# What a Nanobody Needs to Hold an ABM Domain-Containing Protein

Target, an ABM domain-containing protein from Actinomycetota: MAGFVQIIEMKTSRYDEVDKLTDEWRAQTQGRRATGRAMVTKDRDTPNTYVVVVEFPSHEAAMKNNDLPETAQFAEQMAKLCDAPPTFRNLDLEKVESD

Starting nanobody, the first parent sequence, numbered straight along the chain: QVQLQESGGGLVQAGGSLRLSCAASGSIKPNLRLGWYRQAPGKQRELVAVIFRDYTYPADSVKGRFTISRDNAKNTVYLQMDSLRPEDTAVYYCNAATPLGFFEQYWGQGTQVTVSS

Computed backbone of the complex, before any changes:
């Protein structure tokens, strides 16, 4: 039951390194971080642009990931791999429709 | 709760320099991402510079001219602005945010910088 969605935009020519860094953070924080489905997408029209859609049970659950001791270094290292700091949109889930 | 107070704005001639300061007080969490934004009349607020741990980022429009730094003992972040141009005229805002996701953000009230030709 996802109630909160975060959109993360990254501009990077080094996505494979970002991906590895993310895998390491996920392994280090297993069992302690908020969990949810993540969809990694690459923009078809804008080069080196990735948009990640992450689902969380709630905003509070997602916010607690910043309390994990590994997260500050992860955020720093991710930013260093990008052309500019990643951007974030914090969205409350209003409705889910499916066919 | 974090309070941010900017200082150091003012009127300066093109080519001149200013140093902005932002003092943070209150319940300051470790590892806050600190930054400066600006808003010129009729324009959207835009990012100027970020500092977080060992990471720093100046926006392209100010790269080479503006430098962000901090003094952790004083809970203060600085923006050194050199080679100022009339286009840098704006209200400058200090910002603090949680680094992954910006779930908590704090803003100062802003300080006016005016660059005359």
């Amino acid at each position: 039951m996802a109630g909160f969605v975060q959109i993360i935009e990254m501009k990077t020519s080094r996505y494979d390194e970002v991906d590895k860094l993310t895998d390491e953070w996920r392994a280090q924080t297993q069992g302690r971080r908020a969990t949810g489905r993540a969809m990694v997408t690459k923009d078809r029209d804008t080069p080196n642009t990735y948009v990640v859609v992450v689902e969380f049970p709630s905003h509070e659950a997602a916010m607690k990931n910043n309390d994990l001791p590994e997260t500050a270094q992860f955020a720093e290292q991710m930013a260093k791999l990008c052309d500019a700091p990643p951007t974030f949109r914090n969205l409350d889930l209003e409705k889910v429709e499916s066919d | 709760q974090v309070q941010l107070q900017e200082s150091g704005g003012g009127l300066v001639q093109a080519g001149g320099s200013l140093r902005l300061s932002c003092a943070a007080s209150g319940s300051i969490k470790p590892n806050l991402r600190l930054g400066w934004y600006r808003q010129a009349p009729g324009k959207q607020r835009e990012l100027v510079a970020v500092i977080f741990r060992d990471y720093t980022y100046p926006a392209d429009s100010v790269k080479g001219r503006f430098t962000i730094s901090r003094d952790n003992a004083k809970n203060t972040v600085y923006l050194q602005m050199d080679s100022l141009r009339p286009e840098d005229t704006a209200v400058y805002y200090c910002n603090a945010a949680t680094p992954l996701g910006f779930f908590e953000q704090y803003w100062g009230q802003g300080t006016q910088v005016t660059v005359s030709s």

Every structure and every change in binding described here is a computer model's prediction, not a measurement.

## N31→S / Y55→F

In the binder's CDR1, N31 packs against A72 on a target helix. In CDR2, Y55 lies against the target's A79, K80 and P85. What happens when N31 becomes a smaller serine and Y55 loses only its hydroxyl?

This mutant is expected to hurt badly, so the parent sequence stays. The model no longer settles on a placement for the binder, which leaves no new contacts to compare. Both mutations are modest, and the old contacts don't explain so large a drop or say which mutation matters more.

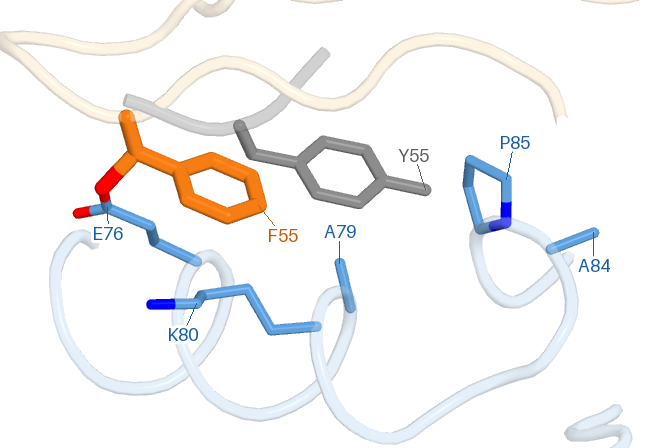
Close-up of Y55→F, with the old side chain gray, the new one orange and target residues E76, A79, K80, A84 and P85 blue. Here and below, any dashes link polar atoms that lie close in one sampled model; the text follows the consensus of the predictions, so the two can differ.

## Y55→D / P99→S

Can the spot beside A79, K80 and P85 take a short, charged side chain? This mutant puts aspartate at Y55 and also changes P99, a CDR3 proline that only grazes the target's N66, A75 and F88, to serine.

Binding is expected to suffer greatly, and the parent sequence is kept. Again the model finds no dependable placement. Aspartate has no ring to lay over A79 and P85, which may be part of the trouble, but the serine arrives at the same time and could share the blame.

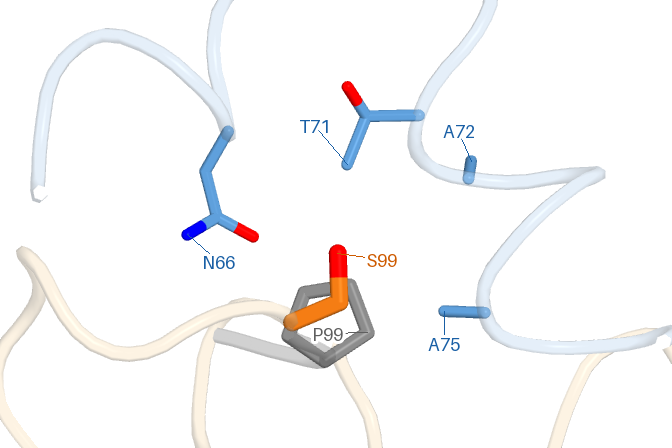
Close-up of P99→S, the variant laid onto the earlier design's pose, with target residues N66, T71, A72 and A75.

## N31→L / Y57→V

Y57, in CDR2, packs on A84 and P85 in a target loop, while N31 still sits against A72. Would greasy but ringless side chains serve at both places, leucine at 31 and valine at 57?

The mutant is expected to hurt badly, and nothing is carried forward. No trustworthy pose emerges. Valine is much smaller than tyrosine and probably covers less of A84 and P85, though the pair of mutations can't be separated.

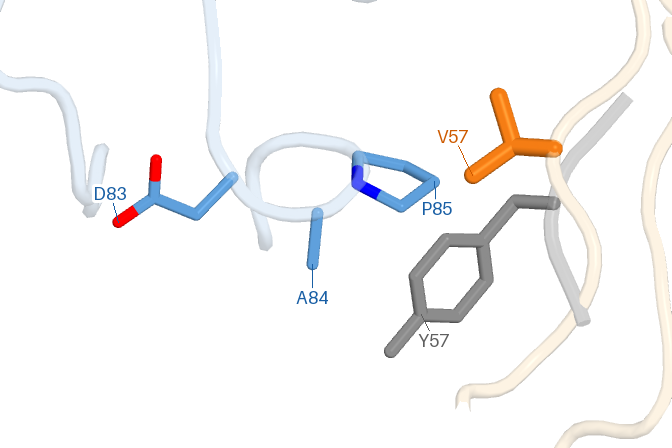
Close-up of Y57→V, with target residues D83, A84 and P85.

## F52→L / F102→P

Two phenylalanines change here. F52, in CDR2, packs on the target's A72, A75 and E76; F102, in CDR3, packs on F88. What if the first becomes leucine and the second proline?

This one is expected to help, and it becomes the new parent sequence. L52 keeps A75 and E76 but gives up A72. P102 now packs on F4, H59, A62 and M63, and its backbone hydrogen-bonds to N66. Nearby, T98 and P99 gain packing on N66, and P99 also reaches A72, while G101 loses its backbone hydrogen bond to N90. Proline's stiffness may help CDR3 hold this arrangement, but the two mutations are not tested apart.

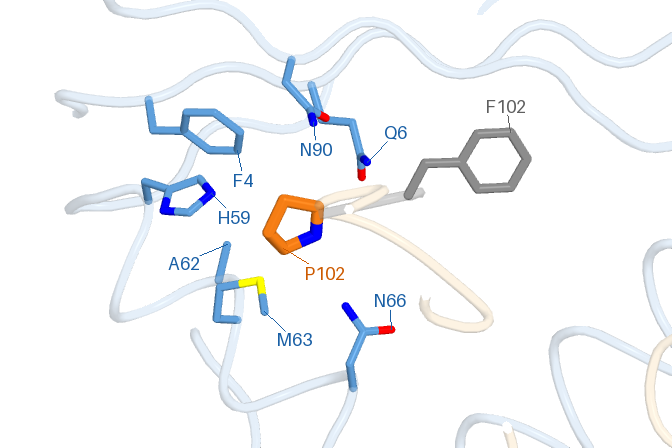
Close-up of F102→P, the old binder laid onto the new pose, with target residues F4, Q6, H59, A62, M63, N66 and N90.

## R53→N / F103→M

R53, in CDR2, packs along A72, Q73 and E76 and forms a salt bridge with E76. F103, in CDR3, packs on F88 and has a backbone hydrogen bond to N90. Can asparagine and methionine take over?

The mutant is expected to hurt, so the parent sequence stands. N53 still hydrogen-bonds to E76 but no longer packs on A72 or Q73. M103 packs on Q6, A62 and M63, with a backbone hydrogen bond to H59, and T98 picks up M63. Since contacts around 103 don't look poorer, the shorter reach of asparagine is one plausible cause, though not a proven one.

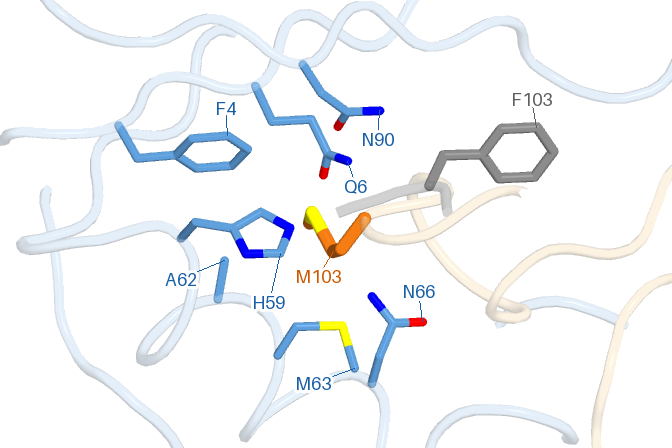
Close-up of F103→M, with target residues F4, Q6, H59, A62, M63, N66 and N90.

## R33→Y / P99→Q

R33, in CDR1, only brushes the target's P85, whereas P99 now packs on N66 and A72. Does an aromatic ring at 33, paired with a longer polar side chain at 99, improve matters?

Binding is expected to be hurt, and neither mutation is kept. Y33 does pack on P85, and Q99 packs on F88 and hydrogen-bonds to N90. But the whole pose shifts: T98 loses N66, and L100 loses its backbone hydrogen bond to N66 and its packing on T71, finding P85 and a backbone hydrogen bond with F88 instead. Swapping compact, nonpolar proline for flexible, polar glutamine may be what disturbs the loop.

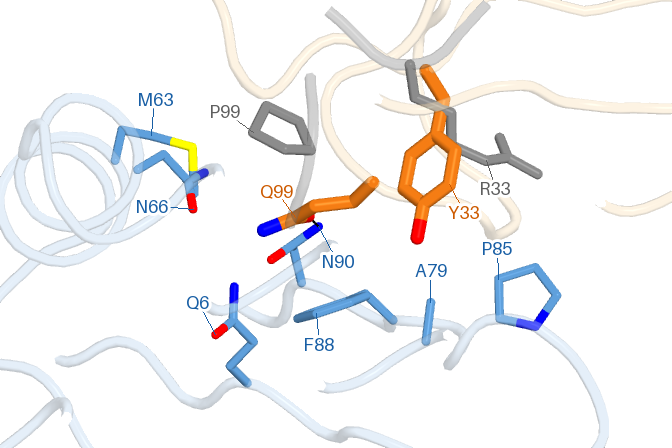
Close-up of P99→Q and R33→Y, the old binder laid onto the new pose, with target residues Q6, M63, N66, A79, P85, F88 and N90.

## D54→I / P99→D

D54, in CDR2, offers a backbone hydrogen bond to E76, yet its own negative charge sits near that glutamate's. Is it worth removing the charge with isoleucine while placing aspartate at P99, against N66 and A72?

The mutant is expected to hurt badly, and the parent sequence remains. The model loses confidence in any pose. Aspartate brings a charge to a place where proline makes nonpolar contact with A72, a likely burden; what isoleucine does by itself stays unknown.

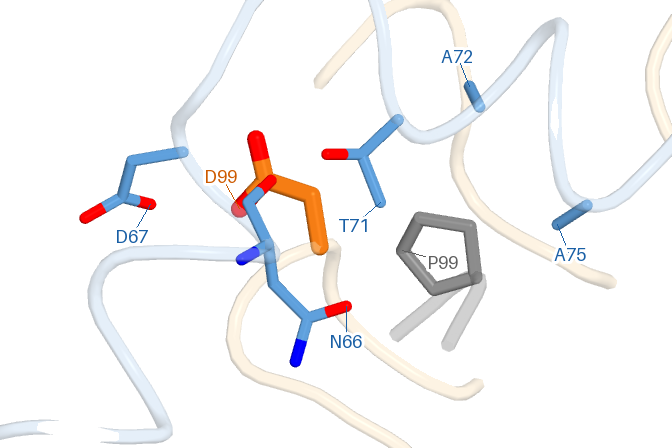
Close-up of P99→D, the variant laid onto the earlier design's pose, with target residues N66, D67, T71, A72 and A75.

## L34→M / R53→L

Does R53 need its charge? Leucine there gives up the salt bridge with E76 but could still lie over A72, Q73 and E76. The companion mutation, L34→M in CDR1, is at a position with no steady target contact.

This mutant is expected to make almost no difference, and the parent sequence stays. L53 packs on the same three residues, Y55 gains a backbone hydrogen bond to E76, and F103 gains packing on Q6. Retained packing may make up for the missing charge pair.

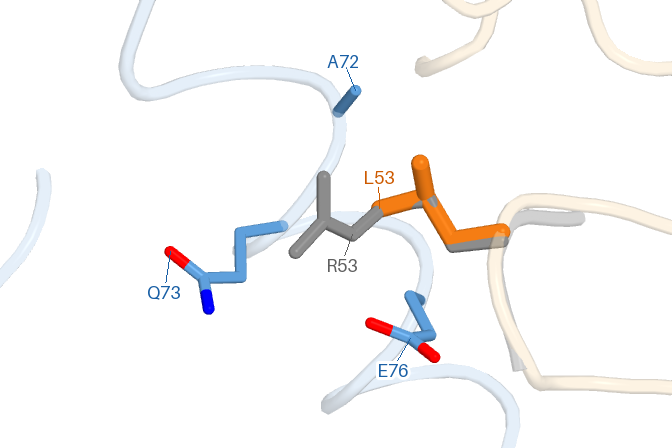
Close-up of R53→L, with target residues A72, Q73 and E76.

## N31→W / L52→H

In the current pose N31 hardly meets A72, and L52 packs on A75 and E76. Could a large ring at 31 and a histidine at 52 gain more from this helix?

They are expected to hurt badly, and the parent sequence is unchanged. No reliable pose survives. Histidine is more polar than leucine and may suit the contact with A75 less well, but bulky tryptophan is an equally open suspect.

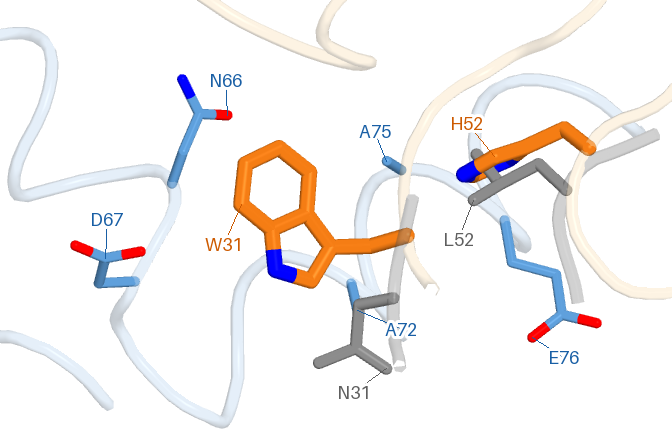
Close-up of L52→H and N31→W, with target residues N66, D67, A72, A75 and E76.

## Y55→E / P102→S

P102 packs on F4, H59, A62 and M63 and has a backbone hydrogen bond to N66; Y55 keeps its place on A79, K80 and P85. How do glutamate at 55 and serine at 102 compare?

Much worse: the mutant is expected to hurt severely, and the parent sequence is retained. The model can't place the binder with confidence. Both mutations trade broad nonpolar surface for something more polar, a poor match for packing contacts, though their shares can't be told apart.

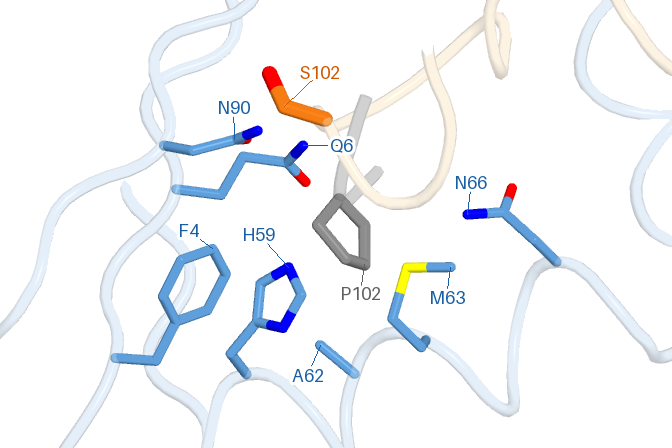
Close-up of P102→S, the variant laid onto the earlier design's pose, with target residues F4, Q6, H59, A62, M63, N66 and N90.

## R33→W / T98→P

Here R33, barely touching P85, becomes tryptophan, and T98, which packs on N66 from CDR3, becomes proline. Do a large ring and a stiffer loop suit this surface?

The mutant is expected to help, and it replaces the parent sequence. W33 packs on both A79 and P85, and P98 keeps N66. P99 adds T71, while L100 adds a backbone hydrogen bond to Q6 and packing on W25. The broad nonpolar ring is a natural partner for alanine and proline, but P98 may deserve some of the credit.

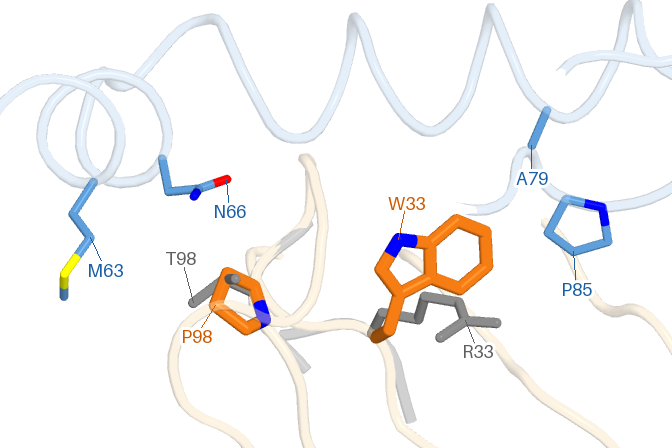
Close-up of R33→W and T98→P, with target residues M63, N66, A79 and P85.

## T56→I / F103→L

In the new parent sequence, F103 packs on F4, H59, A62, M63, N66 and N90. T56, in CDR2, has no steady target contact. Must position 103 be aromatic, or will leucine do, with isoleucine at 56?

Little change is expected, so the parent sequence is kept. L103 loses N66 but holds the other five and adds a backbone hydrogen bond to H59; P102 gains one to N90. Leucine is probably large and greasy enough to fill most of the same space.

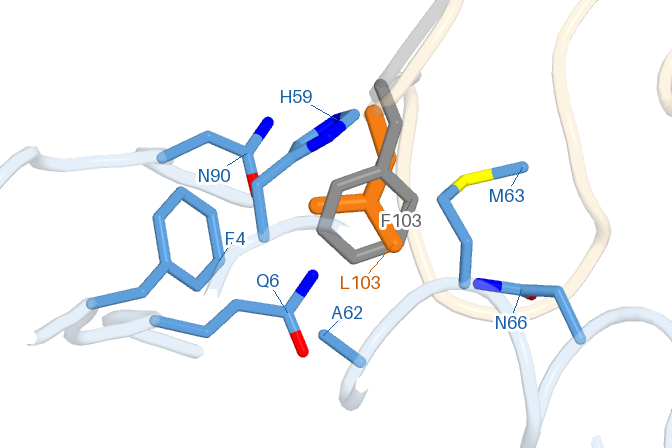
Close-up of F103→L, with target residues F4, Q6, H59, A62, M63, N66 and N90.

## L34→M / Q105→E

What do mutations away from the contact surface do? Neither L34 nor Q105, near the end of CDR3, steadily touches the target.

The mutant is expected to be about level with the parent sequence, which stays. M34 and E105 make no steady contact either, and P102 gains a backbone hydrogen bond to N90. Distance from the target fits the quiet result.

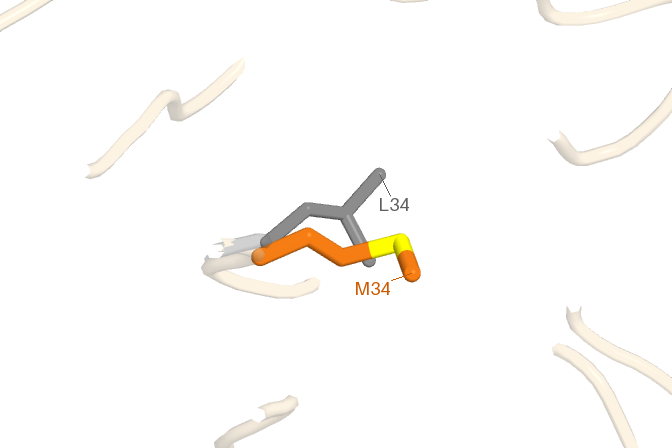
Close-up of L34→M, with no target residue close enough to be drawn.

## F103→L / Q105→E

Does leucine at 103 behave the same way when its partner is glutamate at 105, rather than isoleucine at 56?

It appears so: practically no effect is expected, and the parent sequence holds. L103 again packs on F4, H59, A62, M63 and N90, without N66, and E105 stays clear of the target. A nonpolar side chain of fair size seems to be enough.

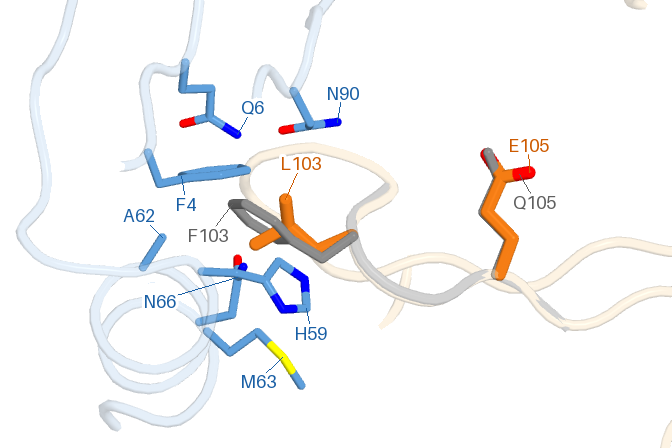
Close-up of F103→L and Q105→E, with target residues F4, Q6, H59, A62, M63, N66 and N90.

## L100→V / G101→Q

L100 sits at the heart of CDR3, with backbone hydrogen bonds to Q6 and N66 and packing on W25, T71 and F74. Its neighbor G101 only skims Q6, N66 and F88. Is there room for a trimmed side chain at 100 and a long one at 101?

The mutant is expected to hurt badly, and the parent sequence stays. V100 keeps N66 and T71 and touches F88, but loses Q6, W25 and F74. Q101 barely meets N90, and F103 lets go of F4, A62 and M63. A bulkier residue in place of glycine may push the loop out of position, with shorter valine adding to the loss.

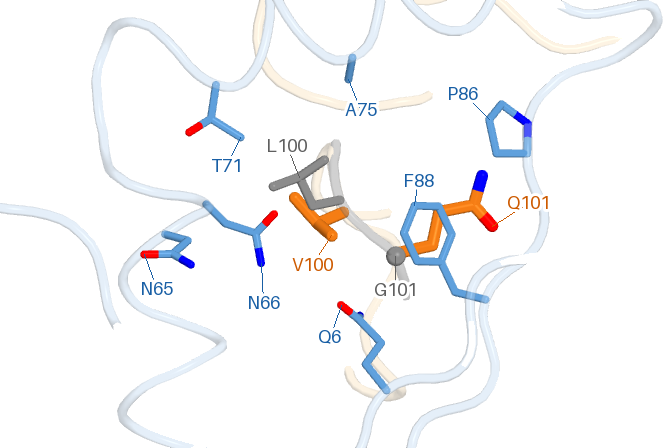
Close-up of L100→V and G101→Q, with target residues Q6, N65, N66, T71, A75, P86 and F88.

## P30→S / R53→L

P30, in CDR1, just grazes A72, and R53 has its packing and its salt bridge with E76. Does leucine at 53 fare differently beside serine at 30?

Hardly any effect is expected, and the parent sequence is kept. S30 has no steady contact, while L53 still covers A72, Q73 and E76. As before, preserved packing probably offsets the lost charge.

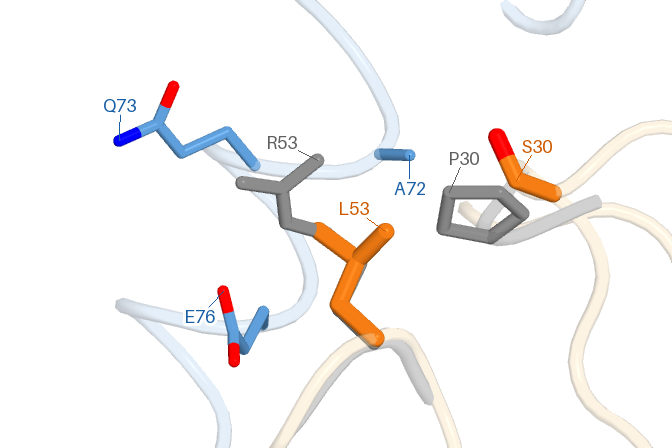
Close-up of R53→L and P30→S, with target residues A72, Q73 and E76.

## R53→L / L100→T

With leucine at 53 once more, what does a polar threonine do at 100, where leucine packs on W25, T71 and F74?

The mutant is expected to hurt, and the parent sequence stands. T100 keeps the backbone hydrogen bonds to Q6 and N66 and adds a side-chain one to N66, but its packing on W25, T71 and F74 is gone. L53 keeps its three contacts. Because that mutation is nearly neutral in other company, the lost nonpolar packing at 100 is the likelier cause.

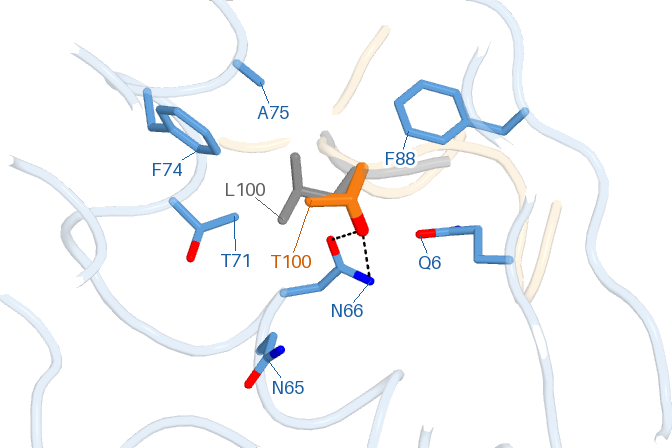
Close-up of L100→T, with target residues Q6, N65, N66, T71, F74, A75 and F88.

## The best design

The last parent sequence is the best overall, and is expected to bind far better than the start. It carries R33→W, F52→L, T98→P and F102→P: QVQLQESGGGLVQAGGSLRLSCAASGSIKPNLWLGWYRQAPGKQRELVAVILRDYTYPADSVKGRFTISRDNAKNTVYLQMDSLRPEDTAVYYCNAAPPLGPFEQYWGQGTQVTVSS

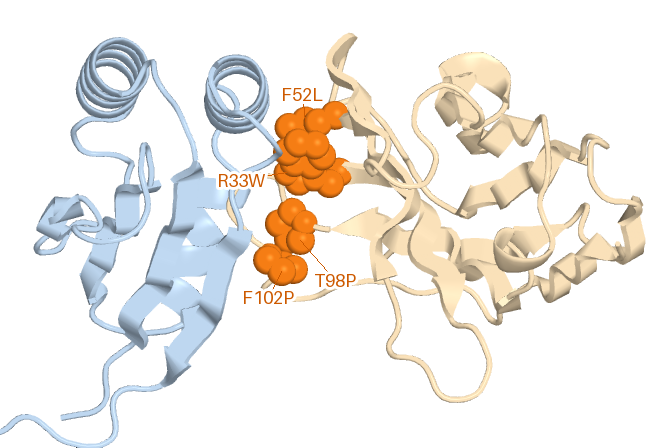
The whole final complex, target pale blue and binder pale orange, with the side chains that differ from the start as orange spheres.

## What this target wants from a binder

The predictions favor a nonpolar CDR3 core. Position 100 wants leucine: threonine probably costs binding, and valine fails alongside G101→Q. Position 103 wants a sizeable nonpolar side chain, with phenylalanine and leucine about equal; methionine is tried only beside R53→N. Prolines at 98, 99 and 102 belong to the best design, and every polar replacement tried at 99 or 102 comes with a loss, though always in company.

Against A79 and P85, the predictions favor aromatic rings at 33 and 55, with Y57 covering A84 and P85. Tryptophan at 33 arrives with a gain, shared with P98. Every change at Y55 or N31 accompanies a severe loss, so both are best left alone, even if neither is proven guilty.

Along the helix, leucine at 52 is a sound choice. Position 53 needs reach over A72, Q73 and E76 more than it needs charge. Positions 30, 34, 56 and 105 tolerate the changes tried, but offer little to gain. Above all, avoid placing polar or charged side chains where the binder relies on nonpolar packing.